# Design review: a minibinder for an Oscillospiraceae acyl-CoA thioesterase

Target sequence: MTIEELLGIKEGEGGLHNFLGVHEVRIGNDGSVAVDMKITKDLLNPRGMVHGGTISALCDIAIGCFHATKGEEAVALSSELHFFKPGLDGSTLTATVYERKKGHTICTFLIEVRDDNGRHVADGMYTTYKSQNSDNK

Starting binder sequence: SPYDFDIEYDEDVDDPFILEYVQNIAHALARRLSDKPPGSERTVSLTFEDGTRVHIVATKDEDDDNKFHFKVTVERDDN

In silico complex, binder last:
Amino acid sequence: MTIEELLGIKEGEGGLHNFLGVHEVRIGNDGSVAVDMKITKDLLNPRGMVHGGTISALCDIAIGCFHATKGEEAVALSSELHFFKPGLDGSTLTATVYERKKGHTICTFLIEVRDDNGRHVADGMYTTYKSQNSDNK
Amino acid sequence: SPYDFDIEYDEDVDDPFILEYVQNIAHALARRLSDKPPGSERTVSLTFEDGTRVHIVATKDEDDDNKFHFKVTVERDDN
């Protein structure tokens, strides 16, 4: 399943997920949502680690995908991330989104970023504002 | 809901977890199709960690702007 299909955007219109190589979305048995990003040399800072801003972008994409799997449209209001371990060339980062509080309009999430060796690269919280849908209560 | 949904599954689906995702996605696809010509089509696929894949094809009715048809295919990894 592609992110374009899930988000309802035309192929070639959304750039950031394509630039980052984020294409596939998975739904966990607990309703969590996961997306993957393979780290390539193009994503590294001068010290050989993925930029913290790139990890933030991965998390934002994951949050958007979470809402999209629920048929929802939302925008981020705020986020806070903590970075614990580097994202290194050749590894794959997985951002996993867990719903913390399901509000009518305001939703809060926990997000974890782990590499393919299980290392805890980053975590944090997101708050989103859902678009109101008069047909769906 | 102002929409008239005709949902066809390729097999009996009784998992409330899956059914809830299908209903939510059907609503979203109807909204995306609401301003499109009759017969317009959109597709969404969902992938679950247990290996289940759900494919949803939505078509706007040829005559009724508020009626939508969904063909839902559920594929499972039996392990």
């Amino acid at each position: 399943m592609t992110i374009e299909e899930l988000l309802g955007i035309k192929e070639g219109e959304g750039g950031l997920h394509n630039f980052l190589g984020v294409h596939e979305v998975r739904i966990g048995n607990d309703g969590s949502v996961a997306v993957d990003m393979k780290i390539t040399k193009d994503l590294l800072n001068p010290r050989g680690m993925v930029h913290g801003g790139t990890i933030s972008a991965l998390c934002d994409i994951a949050i958007g995908c979470f809402h999209a799997t629920k048929g929802e449209e939302a925008v981020a209001l705020s986020s806070e991330l903590h970075f614990f371990k580097p994202g290194l060339d050749g590894s794959t980062l997985t951002a996993t989104v867990y719903e913390r509080k399901k509000g009518h309009t305001i939703c809060t999430f926990l997000i974890e970023v782990r590499d393919d060796n299980g290392r805890h690269v980053a975590d944090g919280m997101y708050t989103t504002y859902k678009s109101q849908n008069s047909d769906n209560k | 809901s102002p929409y008239d949904f005709d949902i066809e599954y390729d097999e009996d689906v009784d998992d409330p977890f899956i059914l809830e995702y299908v209903q939510n996605i059907a609503h979203a696809l109807a909204r995306r199709l609401s301003d499109k010509p009759p017969g317009s089509e959109r597709t969404v696929s969902l992938t679950f960690e247990d290996g289940t894949r759900v494919h949803i094809v939505a078509t706007k009715d040829e005559d009724d702007d508020n009626k939508f048809h969904f063909k839902v295919t559920v594929e499972r990894d039996d392990n």

The target is an acyl-CoA thioesterase from unclassified Oscillospiraceae, possibly a single domain of it. The 79-residue binder faces it with helix 1 and strand 2. The helix lies against target Ile27, Asn29, Gly31 and Thr69 to Gly71, and reaches target Glu5 and Leu6. The strand and the following loop pair with the backbone of target Ile27.

All structures and binding outcomes here are computed, not measured. Each candidate is compared with the baseline, the best design so far.

## 1. Ala28Phe

The prediction for Ala28Phe is that binding goes down. In helix 1, the binder's small alanine sits against target Gly71. Phenylalanine reaches target Leu6 and Ala68 instead, the pose shifts, and binder Tyr21 loses target Lys70. The ring probably needs more room than this close approach allows.

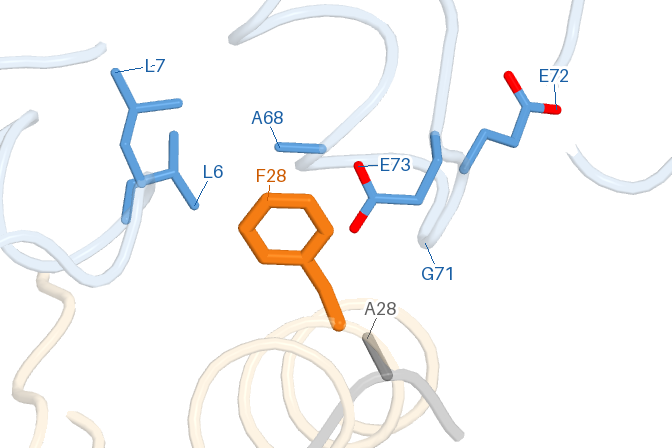
Ala28Phe near target Leu6, Ala68 and Gly71, with the old side chain gray, the new one orange and target residues blue. In every panel, a dashed line is a polar contact in that particular model; the text follows the consensus of the predictions, so the two can differ.

## 2. Arg32Pro/Glu49Gln

The model says Arg32Pro/Glu49Gln greatly weakens the interface. In the baseline, binder Arg32 hydrogen-bonds to the backbone of target Glu5 and Leu6, while loop residue Glu49 pairs with target Ile27. The candidate has no reliable pose. Proline could disrupt helix 1, but the two effects cannot be separated.

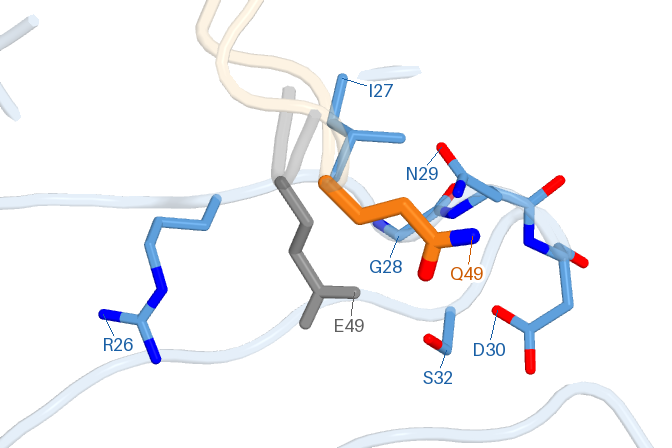
Glu49Gln, laid onto the baseline pose, near target Ile27, Gly28 and Asn29.

## 3. Tyr21His

Tyr21His is predicted to be strongly destabilizing for binding. The binder's tyrosine, in helix 1, bridges target Ile27, Thr69 and Lys70. With histidine, the model finds no convincing placement. The shorter ring probably cannot reproduce tyrosine's fit across these residues.

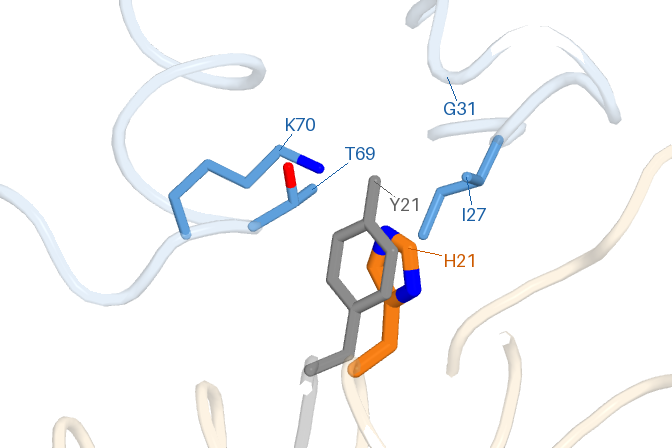
Tyr21His among target Ile27, Thr69 and Lys70.

## 4. Phe17Arg/Phe48Ser

Relative to the baseline, Phe17Arg/Phe48Ser sharply reduces predicted binding. Binder Phe17, in helix 1, covers target Asn29 and Gly31, and Phe48, in strand 2, rests against target Ile27. With both rings replaced by polar groups, no dependable complex emerges. Lost hydrophobic burial is a plausible cause, at either position or both.

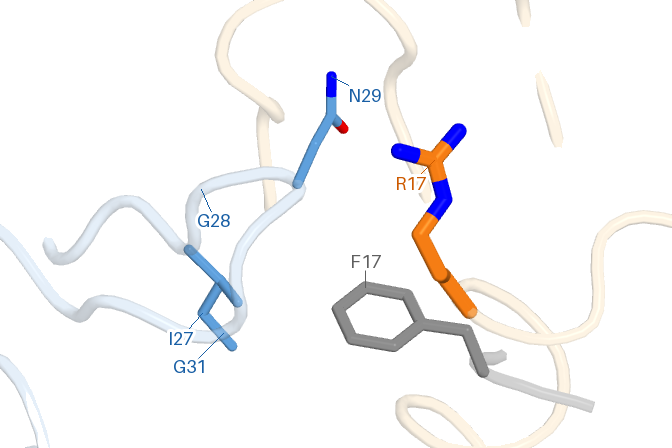
Phe17Arg beside target Ile27, Asn29 and Gly31.

## 5. Thr47Leu

When Thr47Leu is modeled, the complex is stabilized. This strand 2 position keeps its backbone pairing with target Ile27, and leucine adds contact with target Arg26, plausibly along the nonpolar part of that side chain. Binder Glu49 also gains a hydrogen bond to the backbone of target Asn29, although binder Phe17 loses touch with that residue. Leu47 joins the baseline.

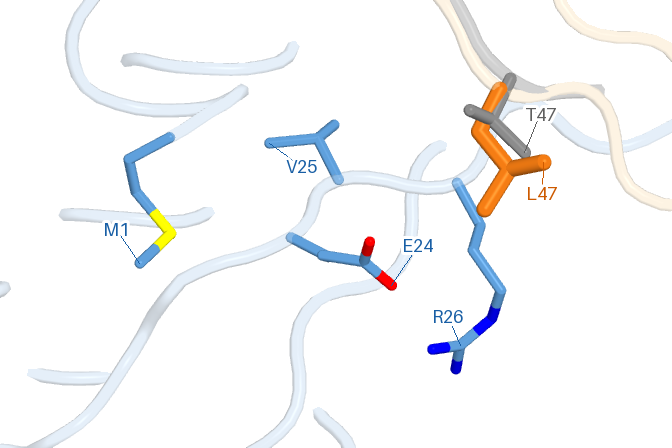
Thr47Leu beside target Glu24, Val25 and Arg26.

## 6. Ala28Phe

The computed verdict on Ala28Phe, now alongside Leu47, is reduced binding. The ring trades target Gly71 for Leu7, Ala68 and Glu73, and the pose shifts again. Despite new backbone hydrogen bonds elsewhere, binder Phe17 loses target Gly31 and binder Tyr21 loses target Lys70. Both backgrounds suggest that bulk here displaces the helix.

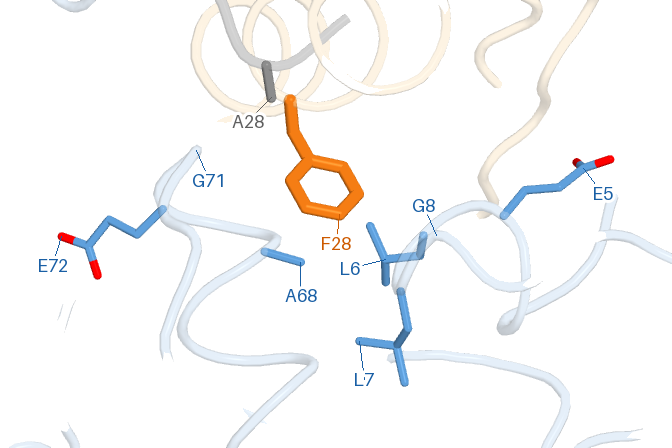
Ala28Phe near target Leu7, Ala68 and Gly71.

## 7. Phe48Leu

For Phe48Leu, predicted binding is far down. The binder's phenylalanine lies against target Ile27, and leucine leaves no trustworthy pose. Hydrophobicity alone appears insufficient: the ring's size and flat shape may matter for meeting the target or for supporting the binder's own fold.

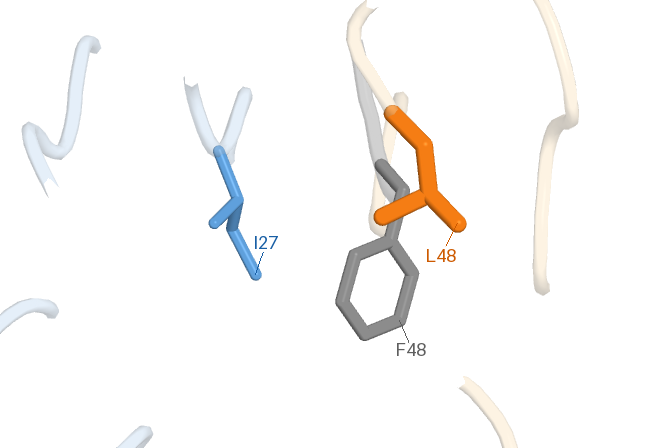
Phe48Leu next to target Ile27.

## 8. Arg31Gln

The model says Arg31Gln severely weakens the interface. From helix 1, the binder's arginine hydrogen-bonds to the backbone of target Gly71. Glutamine can also donate hydrogen bonds, yet the candidate cannot be placed with confidence. Arginine's reach or positive charge is probably needed.

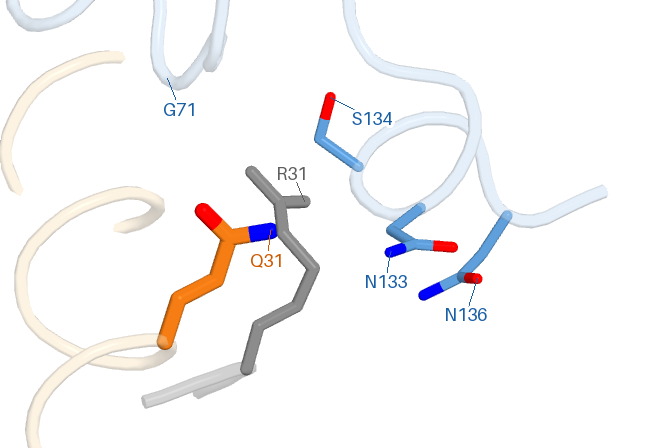
Arg31Gln near target Gly71, Asn133 and Ser134.

## 9. Val44Met

Val44Met is computed to be destabilizing for binding. In strand 2, the binder's valine touches target Glu5 and Leu6, whereas methionine keeps only Leu6. Binder Glu49 also loses its bond to the backbone of target Asn29. Other contacts form, but the longer nonpolar chain seems to gain nothing locally.

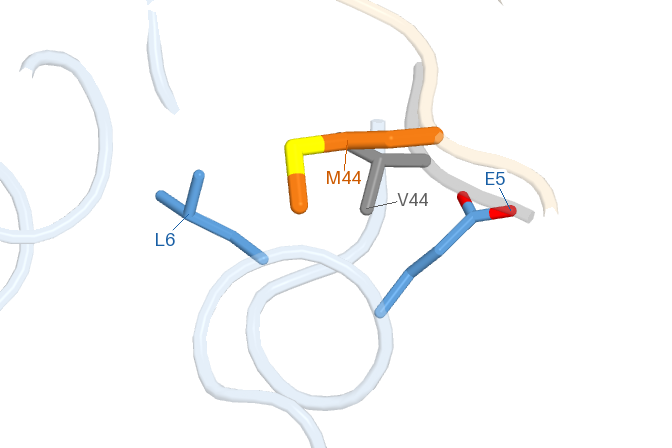
Val44Met beside target Glu5 and Leu6.

## 10. Arg32Met/Val44Trp

Against the baseline, Arg32Met/Val44Trp greatly reduces predicted binding. Both original binder residues meet target Glu5 and Leu6, and the candidate yields no credible pose. Methionine cannot donate arginine's side-chain hydrogen bonds, and tryptophan may fit poorly, but neither mutation is isolated.

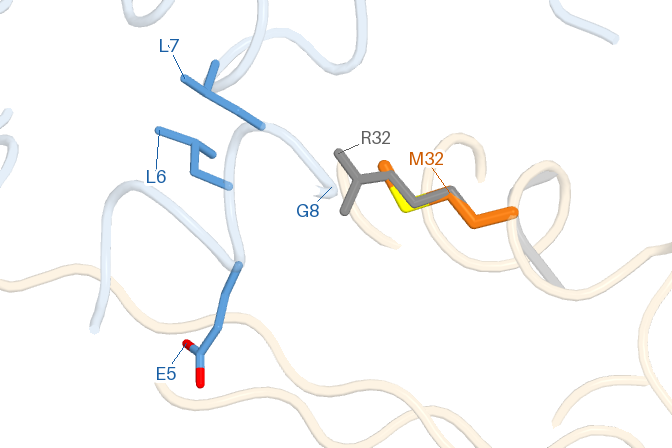
Arg32Met, laid onto the baseline pose, near target Glu5, Leu6 and Leu7.

## 11. Ile25Asn

When Ile25Asn is modeled, the complex is strongly destabilized. The binder's isoleucine, in helix 1, rests against target Thr69, and asparagine hydrogen-bonds to that residue's backbone instead. Binder Arg32 loses its bonds to target Glu5 and Leu6. The new polar contact seems a poor exchange for nonpolar packing that may steady the helix.

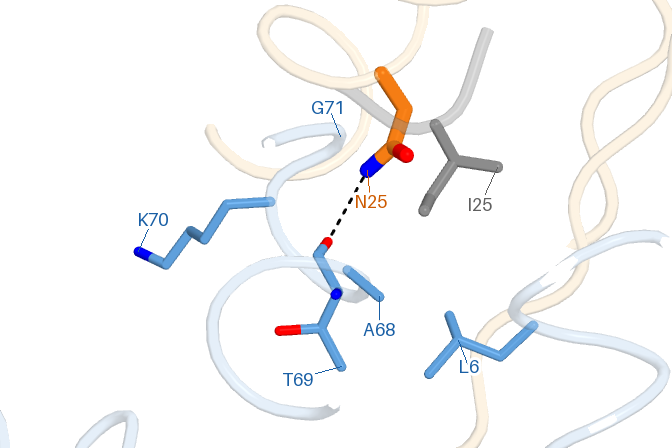
Ile25Asn near target Leu6, Ala68 and Thr69.

## 12. Ala30Val/Glu49Phe

The predicted verdict on Ala30Val/Glu49Phe is much reduced binding. Binder position 30, in helix 1, makes no persistent target contact either way. Phe49 keeps the pairing with target Ile27 and spreads over target Arg26 to Gly28 and Ala34, but loses the hydrogen bond to target Asn29. That loss could matter, as could valine's lower helix propensity.

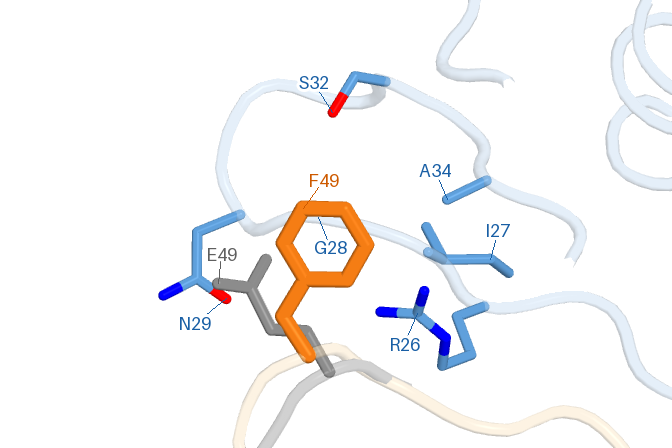
Glu49Phe near target Arg26, Ile27, Asn29 and Ala34.

## 13. Val44Arg

The call for Val44Arg is that predicted binding goes up. Where valine touches target Glu5 and Leu6, arginine reaches target Leu7 and Gly8 and hydrogen-bonds to the Leu7 backbone. Binder Ser45 now pairs with the backbone of target Glu5, and binder Leu46 replaces Ile25 against target Thr69. Binder Arg32 gives up its bonds to target Glu5 and Leu6.

Since methionine is also long, the benefit probably comes from arginine's polar, charged tip. Arg44 is carried forward.

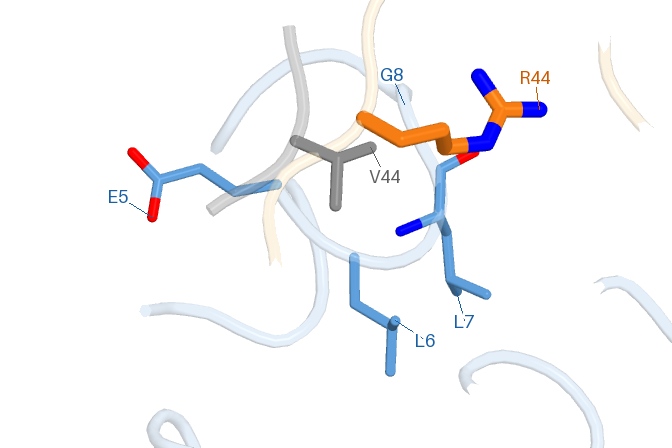
Val44Arg beside target Glu5, Leu6, Leu7 and Gly8.

## 14. Tyr21Phe

The model says Tyr21Phe greatly weakens the interface. The binder's ring still meets target Ile27, Thr69 and Lys70, so the contacts do not explain the drop. Together with the histidine result, this suggests that the full tyrosine side chain matters, hydroxyl included.

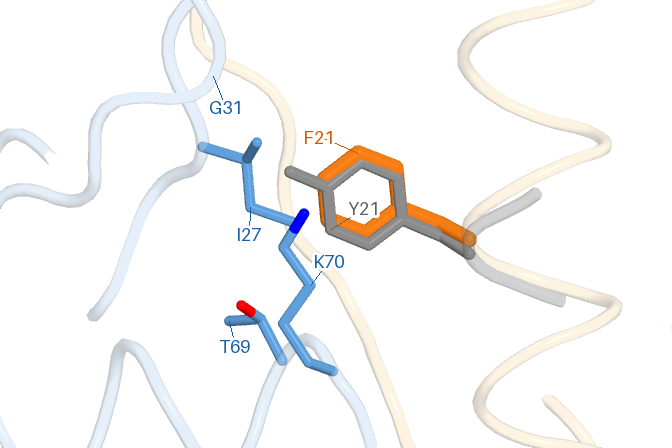
Tyr21Phe among target Ile27, Thr69 and Lys70.

## 15. Tyr21Phe/Arg31Ala

Tyr21Phe/Arg31Ala is predicted to be heavily destabilizing for binding. Besides removing the hydroxyl, it takes away the binder arginine that bonds to target Gly71 and touches target Asn133. No reliable pose remains. Tyr21Phe is already costly alone, so the alanine's share is uncertain.

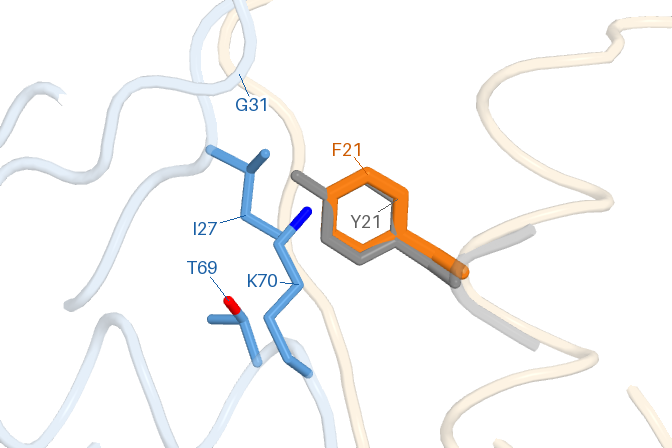
Tyr21Phe, from the double mutant, near target Ile27, Thr69 and Lys70.

## 16. Ser45Val/Ala58Gly

Relative to the baseline, Ser45Val/Ala58Gly improves predicted binding. Binder Val45 keeps serine's backbone pairing and contact with target Glu5, while position 58, in strand 3, has no lasting target contact before or after. Binder Arg53 gains a salt bridge to target Glu5. Valine's preference for strands may help, but neither mutation can be credited alone. Both are kept.

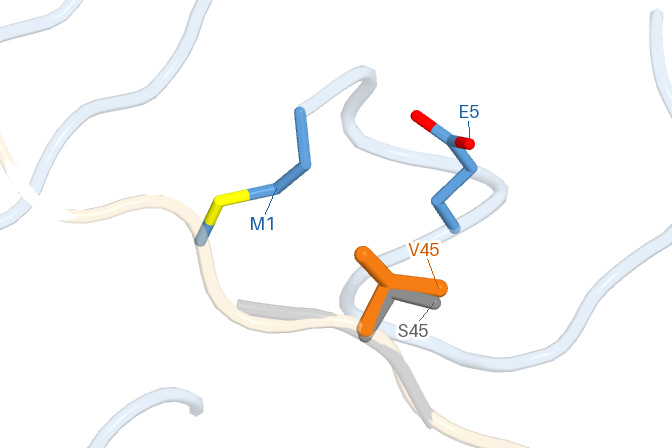
Ser45Val beside target Met1 and Glu5.

## The resulting design

Candidate 16 is the best overall, carrying Val44Arg/Ser45Val/Thr47Leu/Ala58Gly. Its interface is modeled with confidence, and its predicted binding is far better than that of the starting design.

Final binder sequence: SPYDFDIEYDEDVDDPFILEYVQNIAHALARRLSDKPPGSERTRVLLFEDGTRVHIVGTKDEDDDNKFHFKVTVERDDN

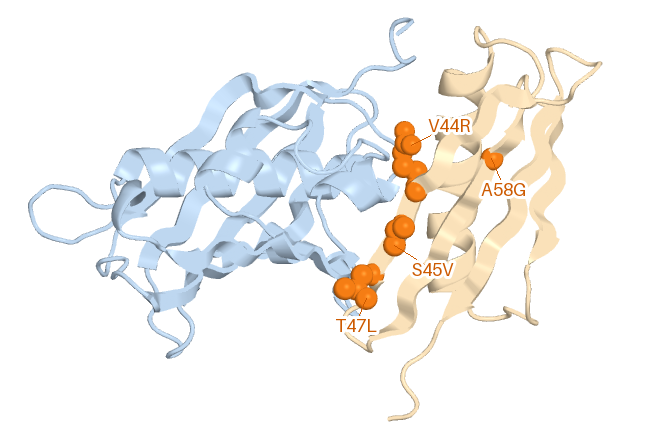
The final complex, with the target pale blue, the binder pale orange and side chains that differ from the start as orange spheres.

## What this target wants

The predictions favor a hydrophobic cluster around target Ile27, formed by binder Phe17, Tyr21, Leu46 and Phe48. Single mutations support tyrosine specifically at 21 and phenylalanine at 48, while Phe17 is changed only in combination. Along helix 1, they favor nonpolar Ile25, small Ala28 against target Gly71, and Arg31 reaching that glycine's backbone.

On strand 2, they favor backbone pairing with target Glu5 and Ile27, arginine at 44 to reach target Leu7, and leucine at 47 against target Arg26. Val45 and Gly58 are supported only as a pair. Binder Glu49 hydrogen-bonds to target Asn29, and binder Arg32 and Arg53 end in salt bridges with target Glu73 and Glu5 respectively, though none of these is tested alone.

The models argue against a bulky ring at binder position 28, histidine or phenylalanine at 21, asparagine at 25, glutamine at 31, methionine at 44 and leucine at 48. Even conservative swaps can be costly, and new contacts do not by themselves signal better predicted binding.